# Editing an antibody Fv against an RNA-binding protein from Actinomycetota

The target, an RNA-binding protein from Actinomycetota or possibly one domain of it, has the sequence: MTRRRAPRPAAEAFRVARDRVAPKTGLAAVQAAWSEALGERLAAVAKPVSERAGTLTVECVDGVWAQELDLMQEQLLGRLREELGERAPQALKFRVGRGA

The starting Fv has the sequence: VH: DVQLQESGPSLVKPSQTLSLTCSVTGDSVTSGLWSWIRKFPGNRLEYMGFVNSDGGTYYNPSLKSRISITRDTSKNQYYLDLNSVTTEDTATYYCANYPTGYWGQGTLVTVSA VL: DIVLTQSPATLSVTPGNSVSLSCRASQSIEMNLHWYQQKSHESPRLLIKYATNSLSGIPSRFSGSGSGTDFTLSINSVETEDFGMYFCQQSDDMPVTFGGGTKLEIK

Predicted starting complex, target first:
Amino acid sequence: MTRRRAPRPAAEAFRVARDRVAPKTGLAAVQAAWSEALGERLAAVAKPVSERAGTLTVECVDGVWAQELDLMQEQLLGRLREELGERAPQALKFRVGRGA
Amino acid sequence: DVQLQESGPSLVKPSQTLSLTCSVTGDSVTSGLWSWIRKFPGNRLEYMGFVNSDGGTYYNPSLKSRISITRDTSKNQYYLDLNSVTTEDTATYYCANYPTGYWGQGTLVTVSA
Amino acid sequence: DIVLTQSPATLSVTPGNSVSLSCRASQSIEMNLHWYQQKSHESPRLLIKYATNSLSGIPSRFSGSGSGTDFTLSINSVETEDFGMYFCQQSDDMPVTFGGGTKLEIK
């Protein structure tokens, strides 16, 4: 277990009540560290939206960015580990965002 | 302002490798996604693929076994190699930047014996 | 692959009149559609990104609308410099695909 995160920005205004009660992959922890780990350019085109069983789902503004970030998956996981340690997700899944 | 300019041969023989260069000014090839797109006779456009800031690539599955896109950050250039061409590869080839949407002027490559 | 169908193939218009160009996608692409203009012997120029967002320097007479599968590029009061080819492009799913184009020509 190397053990868990556009005109539609991944704006920090969408907050999930996050909690650091125990060491685990947590959506709130990833969301709080997102811009720092990815940088402003990538954070503007992608946002973490859910986490399940160590896999973080990330919505991208379109399919081109989803493909790009998938190519970068190991780099992005590494950056998240630097920011979050053992709370970092084990894998990333990228998809195109679907509006309400 | 970003400018892109294609260069390379205008005539290539069947079975050879088509090699093109895109020279970029006004931005770095280490920033953004750098694509190749071609327009066939009759105005049909085909997206060929991109190279990203780290040298990672995406290729259209229709071309995957024949295409290579690379870059040289010191020259601020990126390249297209298309292997084993046929007359069906005759097209105007464009380099383009995503997401800013700048394209080169295009270069016509004719594949003919 | 997502198919984009543009209509009409050719649109003849007298300068000063307004026109609408259609692009229809074979499945929902949300707002992930972009419009380009290409004049003879020139590079394509991006006019509208993400269905409705005009790029800087694009005349205000160009506007985009639609979402899902049906998209429209509107040109209010066509000027002589507007004649040429117009393509839509989707970025919702790889590979990126383009429409067949609409030729806008003088009537």
């Amino acid at each position: 277990m190397t053990r868990r995160r556009a005109p539609r920005p991944a704006a920090e205004a969408f907050r999930v009540a996050r909690d650091r009660v125990a060491p685990k992959t947590g959506l709130a922890a990833v969301q709080a560290a997102w811009s720092e780990a990815l940088g402003e350019r990538l954070a503007a085109v992608a946002k973490p939206v859910s986490e399940r069983a160590g896999t973080l789902t990330v919505e991208c503004v379109d399919g081109v960015w989803a493909q790009e970030l998938d190519l970068m998956q190991e780099q992005l996981l590494g950056r998240l580990r630097e920011e979050l340690g053992e709370r970092a997700p084990q894998a990333l899944k990228f998809r195109v965002g679907r509006g309400a | 302002d970003v400018q892109l300019q294609e260069s390379g041969p205008s005539l290539v023989k069947p079975s050879q490798t088509l090699s093109l260069t895109c020279s970029v000014t006004g931005d770095s090839v280490t920033s953004g996604l750098w694509s190749w797109i071609r327009k066939f006779p009759g105005n049909r456009l085909e997206y060929m693929g991109f190279v990203n800031s780290d040298g990672g690539t995406y290729y259209n599955p229709s071309l995957k076994s024949r295409i290579s896109i690379t870059r040289d950050t010191s020259k601020n250039q990126y390249y297209l190699d298309l292997n084993s061409v046929t007359t069906e590869d005759t097209a105007t080839y464009y380099c383009a930047n995503y997401p800013t949407g700048y394209w080169g002027q295009g270069t016509l490559v004719t594949v003919s014996a | 692959d997502i198919v984009l169908t543009q209509s009409p193939a050719t649109l003849s218009v007298t300068p000063g009149n307004s026109v609408s160009l259609s692009c229809r996608a074979s499945q929902s692409i949300e707002m992930n559609l972009h419009w380009y203009q290409q004049k003879s012997h020139e590079s394509p120029r991006l006019l509208i990104k993400y269905a409705t967002n005009s790029l800087s320097g694009i005349p205000s007479r160009f506007s985009g609308s639609g979402s899902g599968t049906d998209f429209t590029l509107s040109i209010n009061s066509v000027e002589t410099e507007d004649f040429g080819m117009y393509f839509c492009q989707q970025s919702d799913d790889m590979p990126v695909t383009f429409g067949g184009g609409t030729k806008l020509e003088i009537k």

The site centres on target Asp62 and the helix from Gly63 to Gln75, with Arg98 on a flanking loop. It mixes acidic and amide groups with the nonpolar Val64, Trp65 and Leu71. Binder residues are marked VH or VL and numbered sequentially along each chain; unmarked residues belong to the target. All structures and binding effects are computed, not measured.

## VH Thr57Met, VH Tyr98Val and VL Asn53Leu

VH Tyr98 hydrogen-bonds to Asp62 and lies against Val64 and Trp65, while VH Thr57 grazes Leu71 and VL Asn53 has no lasting contact. With these edits, the predicted interaction is severely undermined. The design cannot be placed reliably on the target. Losing the tyrosine's ring and hydroxyl is a plausible cause, though not an isolated one.

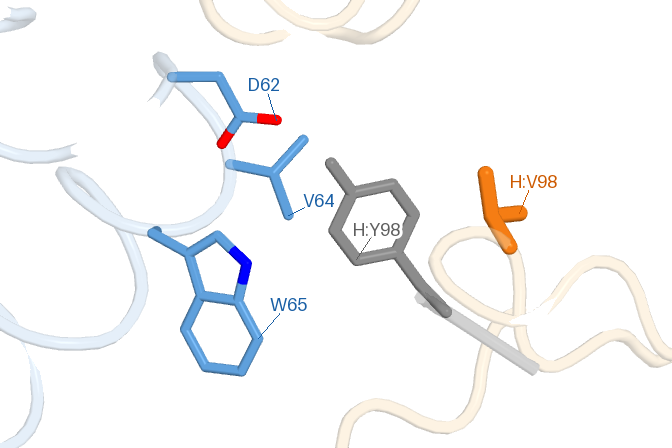
VH Tyr98Val is overlaid on the starting pose, with the old side chain gray, the new one orange, and target Asp62, Val64 and Trp65 blue. The close-ups each come from a single predicted structure, whose polar contacts are dashed; some don't hold up in repeat predictions, and the text doesn't count them.

## VH Asp54Asn

VH Asp54 hydrogen-bonds to Gln75. Exchanging its carboxylate for an amide seems to help predicted binding, and this design becomes the parent sequence for further edits. The hydrogen bond persists, so the benefit may come from removing a negative charge near a helix that carries Glu68.

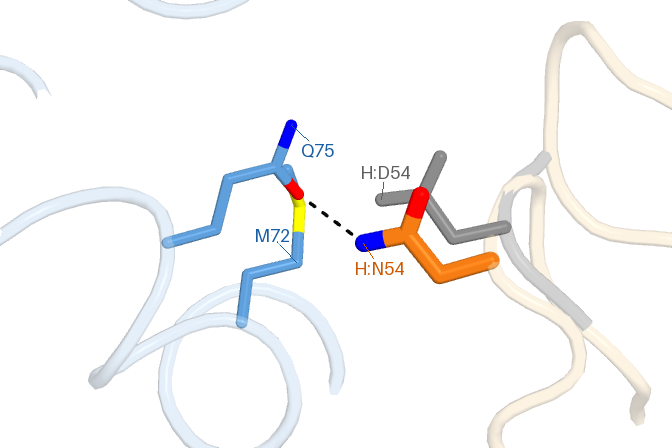
VH Asp54Asn is shown with target Met72 and Gln75.

## VL Asn32Tyr, VL Tyr50Lys and VL Ser91Gly

All three original residues touch Asp62. VL Tyr50 and VL Ser91 hydrogen-bond to it, and the serine also forms a backbone hydrogen bond with Gly63. In this binder, the edits sharply reduce predicted binding. No dependable pose emerges, probably because so much of the pocket around Asp62 changes at once.

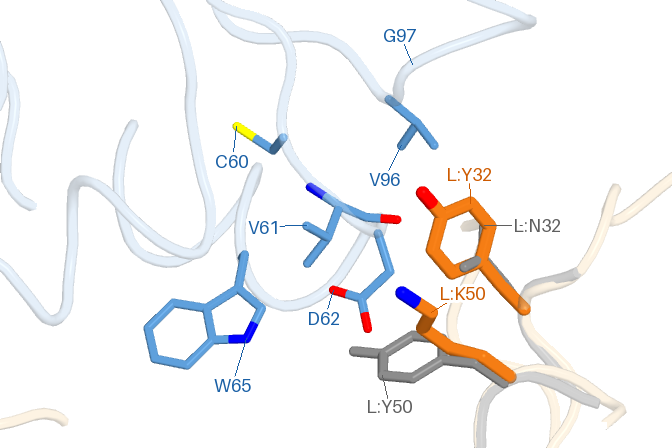
VL Asn32Tyr and VL Tyr50Lys are overlaid on the parent pose near target Val61, Asp62, Trp65 and Val96.

## VH Thr57Ala and VH Gly101Glu

VH Thr57 brushes Leu71, and VH Gly101 makes no regular contact. Following these edits, modelled binding is enhanced, and both enter the parent sequence. Neither new residue adds a contact. Elsewhere, VH Leu33 reaches Trp65 as VH Pro99 leaves it, and VL Met94 loses Gln67. An indirect loop adjustment is possible, but neither edit can be credited alone.

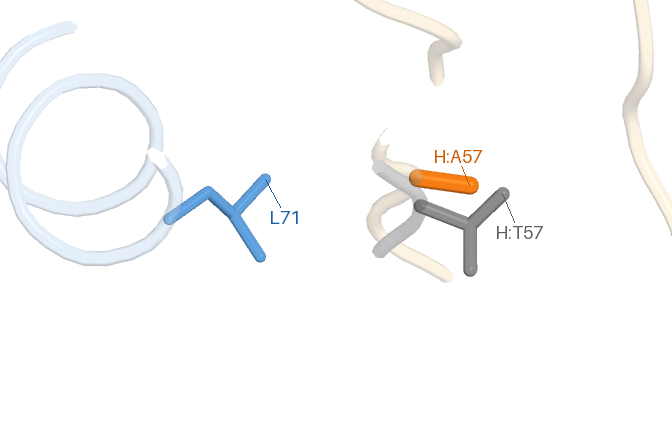
VH Thr57Ala is shown beside target Leu71.

## VH Leu33Val and VL Asn32Tyr

VH Leu33 rests on Trp65 and Glu68, and VL Asn32 on Asp62. Owing to this pair, the computed interaction is undermined. Both positions keep their partners, and the new tyrosine adds Val96 and a hydrogen bond to the Gly97 backbone. However, VL Tyr50 leaves Asp62 for the Val61 backbone, and VL Asp92 loses its backbone bond to Gly63. The new contacts apparently fail to repay those lost at the centre.

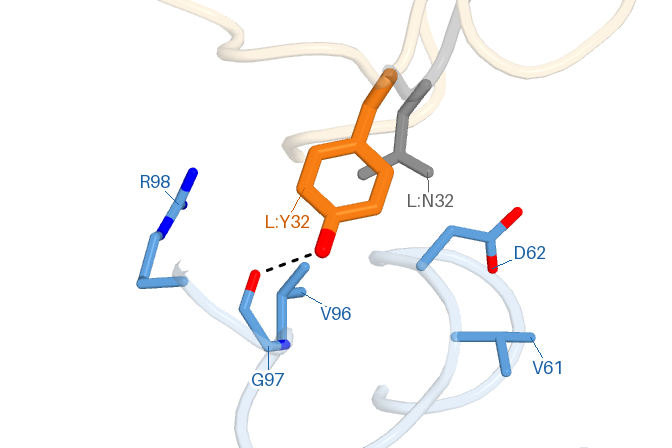
VL Asn32Tyr is shown with target Val61, Asp62, Val96, Gly97 and Arg98.

## VH Val29Ile

VH Val29 has no stable contact with the target. Enlarging it to isoleucine seems not to matter for predicted binding, and the parent sequence stands. The isoleucine also finds no partner, which likely explains the indifference.

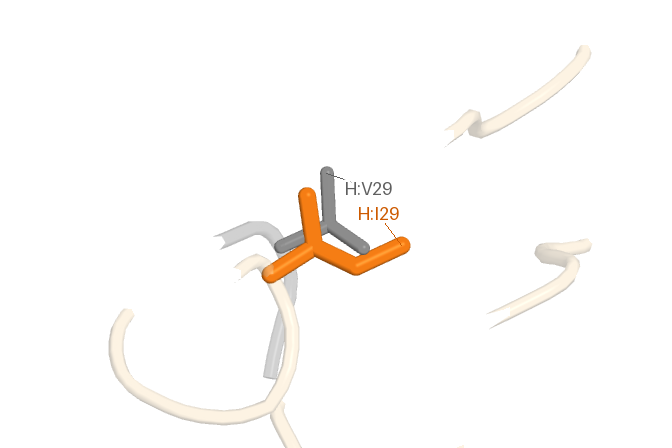
VH Val29Ile is shown with no target residue near enough to draw.

## VH Thr100Pro and VL Met94Leu

VH Thr100 has no settled target partner, whereas VL Met94 covers Gly63 and Val64. Together the edits greatly reduce expected binding. The leucine keeps both contacts and adds Gln67, so the contacts do not explain the loss. Proline may distort the third VH loop, or branched leucine may fit less well than flexible methionine.

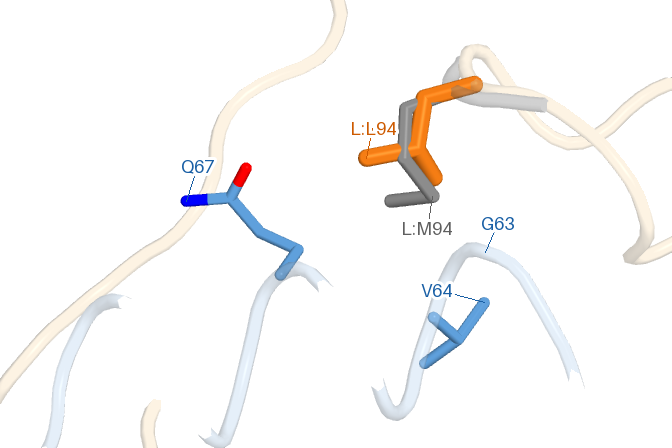
VL Met94Leu is shown against target Gly63, Val64 and Gln67.

## VH Gly56Ile and VL Asp92Gln

VH Gly56 skims Leu71, and VL Asp92 bonds backbone to backbone with Gly63. After these edits, predicted binding is reduced. The isoleucine settles against Leu71, while the glutamine touches Val96 and loses the Gly63 bond. Either that loss or the removal of a flexible glycine could be responsible.

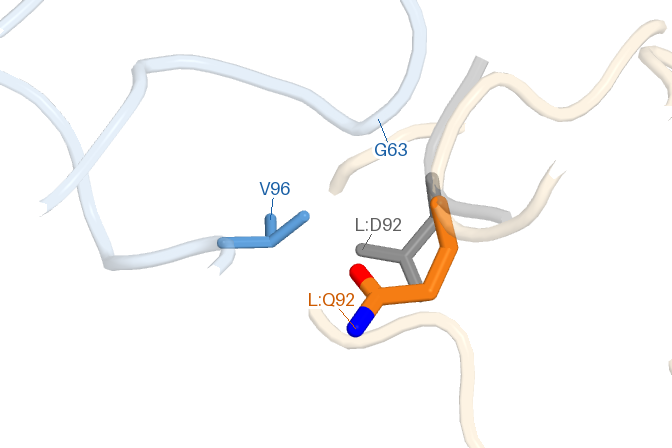
VL Asp92Gln is shown with target Gly63 and Val96.

## VL Met31Lys

VL Met31 does not consistently meet the target. With lysine in its place, the modelled interaction is essentially undisturbed, and the edit is not kept. The new charge finds no partner either, suggesting a position outside the working interface.

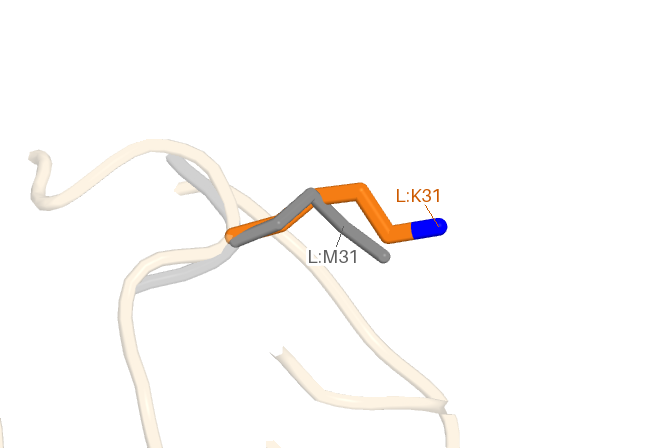
VL Met31Lys is shown with no target residue in drawing range.

## VH Tyr98Pro and VL Asn32Val

VH Tyr98 engages Asp62, Val64 and Trp65, and VL Asn32 adjoins Asp62. These edits seem to hurt computed binding. The valine still touches Asp62, but the proline keeps none of the tyrosine's contacts, and VL Asp92 loses its bond to Gly63. VH Pro99 picks up Val64, probably a poor substitute for the missing ring and hydroxyl.

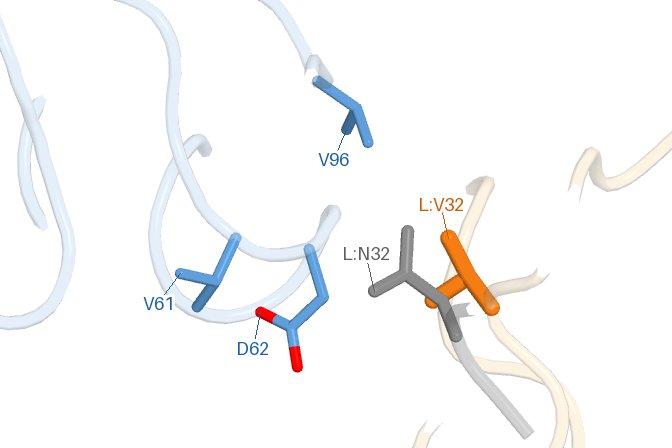
VL Asn32Val is shown with target Val61, Asp62 and Val96.

## VH Ser31Lys and VH Ala57Gly

VH Ser31 and VH Ala57 make glancing contact with Arg41 and Leu71, respectively. In this binder, the pair strongly reduces predicted binding. The model settles on no clear arrangement. Lysine might repel Arg41, or glycine might loosen the second VH loop.

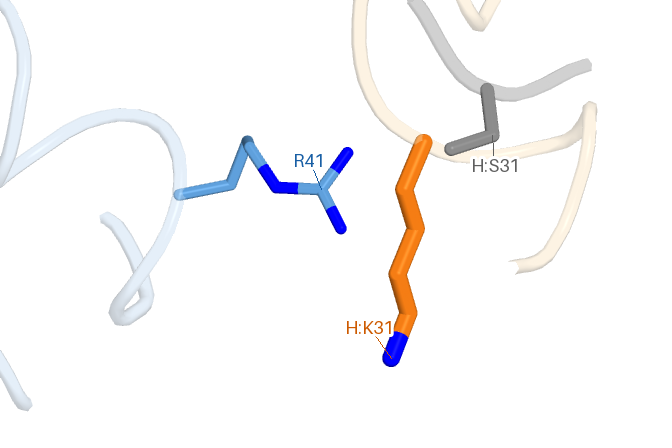
VH Ser31Lys is shown near target Arg41.

## VH Tyr58Phe

VH Tyr58 leans on Gln67. Following removal of its hydroxyl, expected binding is reduced. The ring still meets Gln67, so the contacts offer no explanation, although a hydroxyl may better suit this polar neighbourhood.

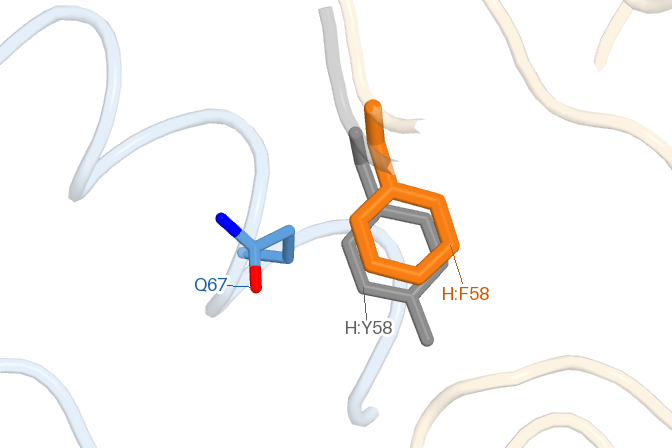
VH Tyr58Phe is shown against target Gln67.

## VH Leu33Arg

VH Leu33 sits against Trp65 and Glu68. Due to this single edit, the predicted interaction is badly undermined, leaving no reliable pose. Arginine could in principle pair with Glu68, but the position appears to need nonpolar packing more than a long, charged side chain.

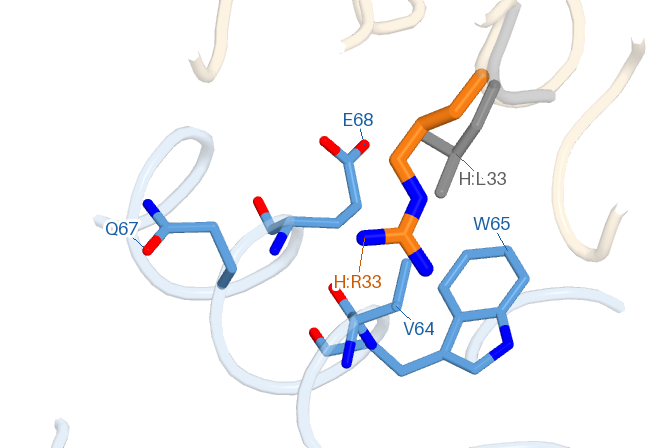
VH Leu33Arg is overlaid on the parent pose with target Val64, Trp65, Gln67 and Glu68.

## VH Ser31Thr, VH Asn52Leu and VH Asn54Tyr

VH Ser31 grazes Arg41, while VH Asn52 and VH Asn54 hydrogen-bond to Glu68 and Gln75, respectively. The combination seems to hurt modelled binding greatly. Its placement is uncertain, plausibly because bulkier, less polar groups replace two amides matched to the helix.

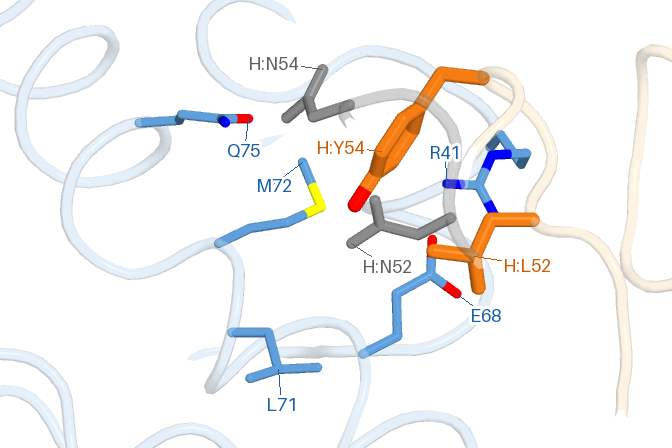
VH Asn52Leu and VH Asn54Tyr are shown with target Arg41, Glu68, Leu71, Met72 and Gln75.

## VH Ser31Gln and VL Glu30Ser

VH Ser31 only just reaches Arg41, and VL Glu30 forms a salt bridge with Arg98. These edits do not appreciably alter predicted binding and are not retained. The glutamine remains marginal, while the new serine hydrogen-bonds to the Gly99 backbone. The salt bridge therefore looks replaceable.

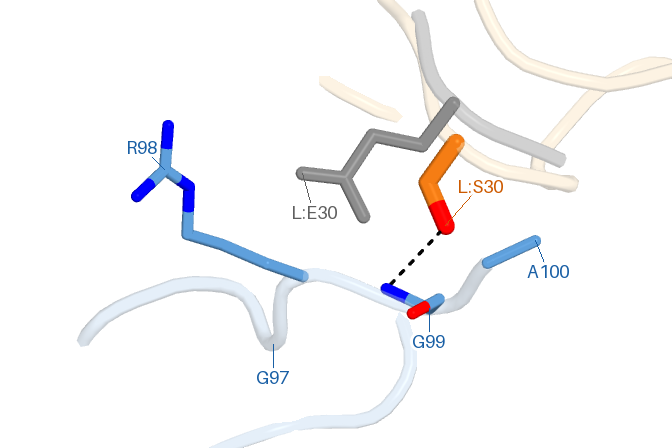
VL Glu30Ser is shown with target Gly97, Arg98, Gly99 and Ala100.

## VH Gly56Val

VH Gly56 lightly touches Leu71. Following the edit, computed binding is reduced, even though valine makes fuller contact with Leu71. As with isoleucine earlier, a branched residue may strain a loop conformation that glycine adopts easily.

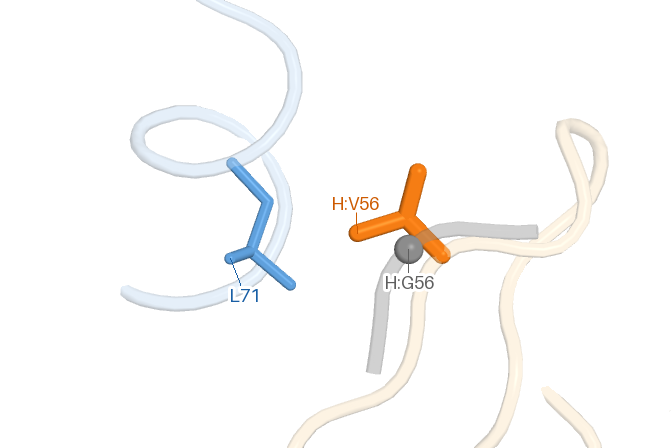
VH Gly56Val is shown beside target Leu71.

## VH Leu33Gly, VH Ala57Leu and VL Glu30Asp

VH Leu33 contacts Trp65 and Glu68, VH Ala57 brushes Leu71, and VL Glu30 pairs with Arg98. With all three changed, the predicted interaction is heavily undermined. No trustworthy pose results. A cavity left at VH position 33 is a likely contributor, though the other edits may share the cost.

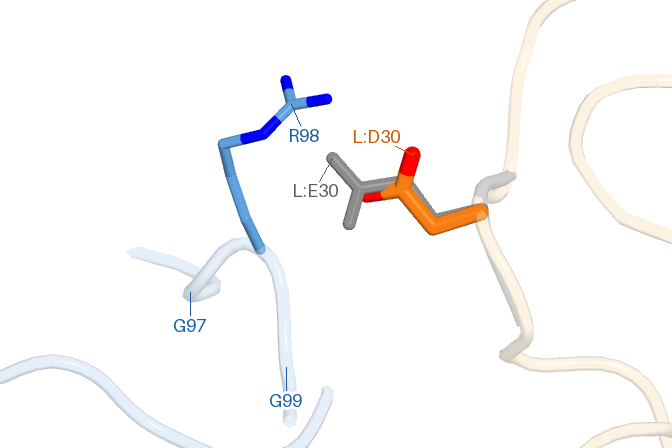
VL Glu30Asp is overlaid on the parent pose with target Gly97, Arg98 and Gly99.

## VH Val29Ile, VH Leu33Phe and VH Thr100Phe

Of the original residues, only VH Leu33 steadily touches the target, at Trp65 and Glu68. The edits seem to help predicted binding, and all three are kept. VH Phe33 holds both contacts and adds Val64, VL Met94 regains Gln67, and the other two new residues remain without partners. Broader aromatic packing is a reasonable explanation, since VH Val29Ile alone is neutral, but an indirect effect of VH Phe100 cannot be excluded.

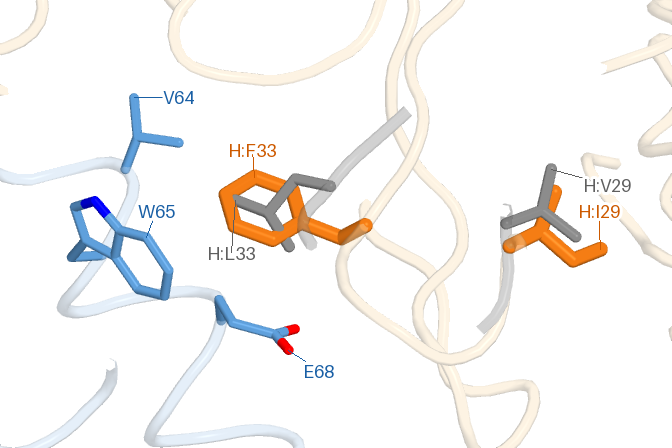
VH Leu33Phe and VH Val29Ile are shown with target Val64, Trp65 and Glu68.

## The resulting design

The best design carries VH Val29Ile, VH Leu33Phe, VH Asp54Asn, VH Thr57Ala, VH Thr100Phe and VH Gly101Glu, with VL unchanged. It is predicted to bind far better than the start, through a confidently modelled interface.

Its sequence is: VH: DVQLQESGPSLVKPSQTLSLTCSVTGDSITSGFWSWIRKFPGNRLEYMGFVNSNGGAYYNPSLKSRISITRDTSKNQYYLDLNSVTTEDTATYYCANYPFEYWGQGTLVTVSA VL: DIVLTQSPATLSVTPGNSVSLSCRASQSIEMNLHWYQQKSHESPRLLIKYATNSLSGIPSRFSGSGSGTDFTLSINSVETEDFGMYFCQQSDDMPVTFGGGTKLEIK

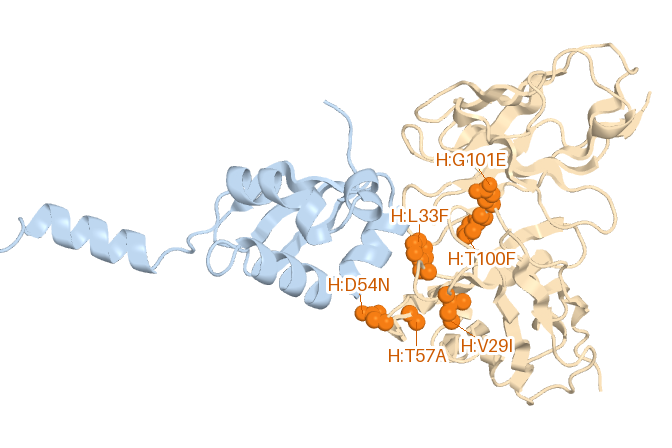
The final complex is shown with the target pale blue, the binder pale orange, and side chains that differ from the start as orange spheres.

## What the target asks of a binder

The predictions favor surrounding Asp62 with hydrogen bonds from VH Tyr98, VL Tyr50 and VL Ser91, beside a compact VL Asn32. Backbone bonds from VL Ser91 and VL Asp92 hold Gly63, with VL Met94 alongside. On the helix, they favor a sizeable hydrophobic residue at VH position 33, aromatic packing from VH Phe50 and VH Tyr58, and neutral amides at VH positions 52 and 54 facing Glu68 and Gln75. Near Leu71, the preferred design keeps VH Gly56 and VH Ala57 small, while the salt bridge to Arg98 appears negotiable.

Single edits argue against arginine at VH position 33, valine at VH position 56 and removal of the VH Tyr58 hydroxyl. Combined edits caution, less specifically, against new prolines in the third VH loop, shrinking VH position 33, and gaining peripheral contacts at the expense of the hydrogen bonds to Asp62 and Gly63.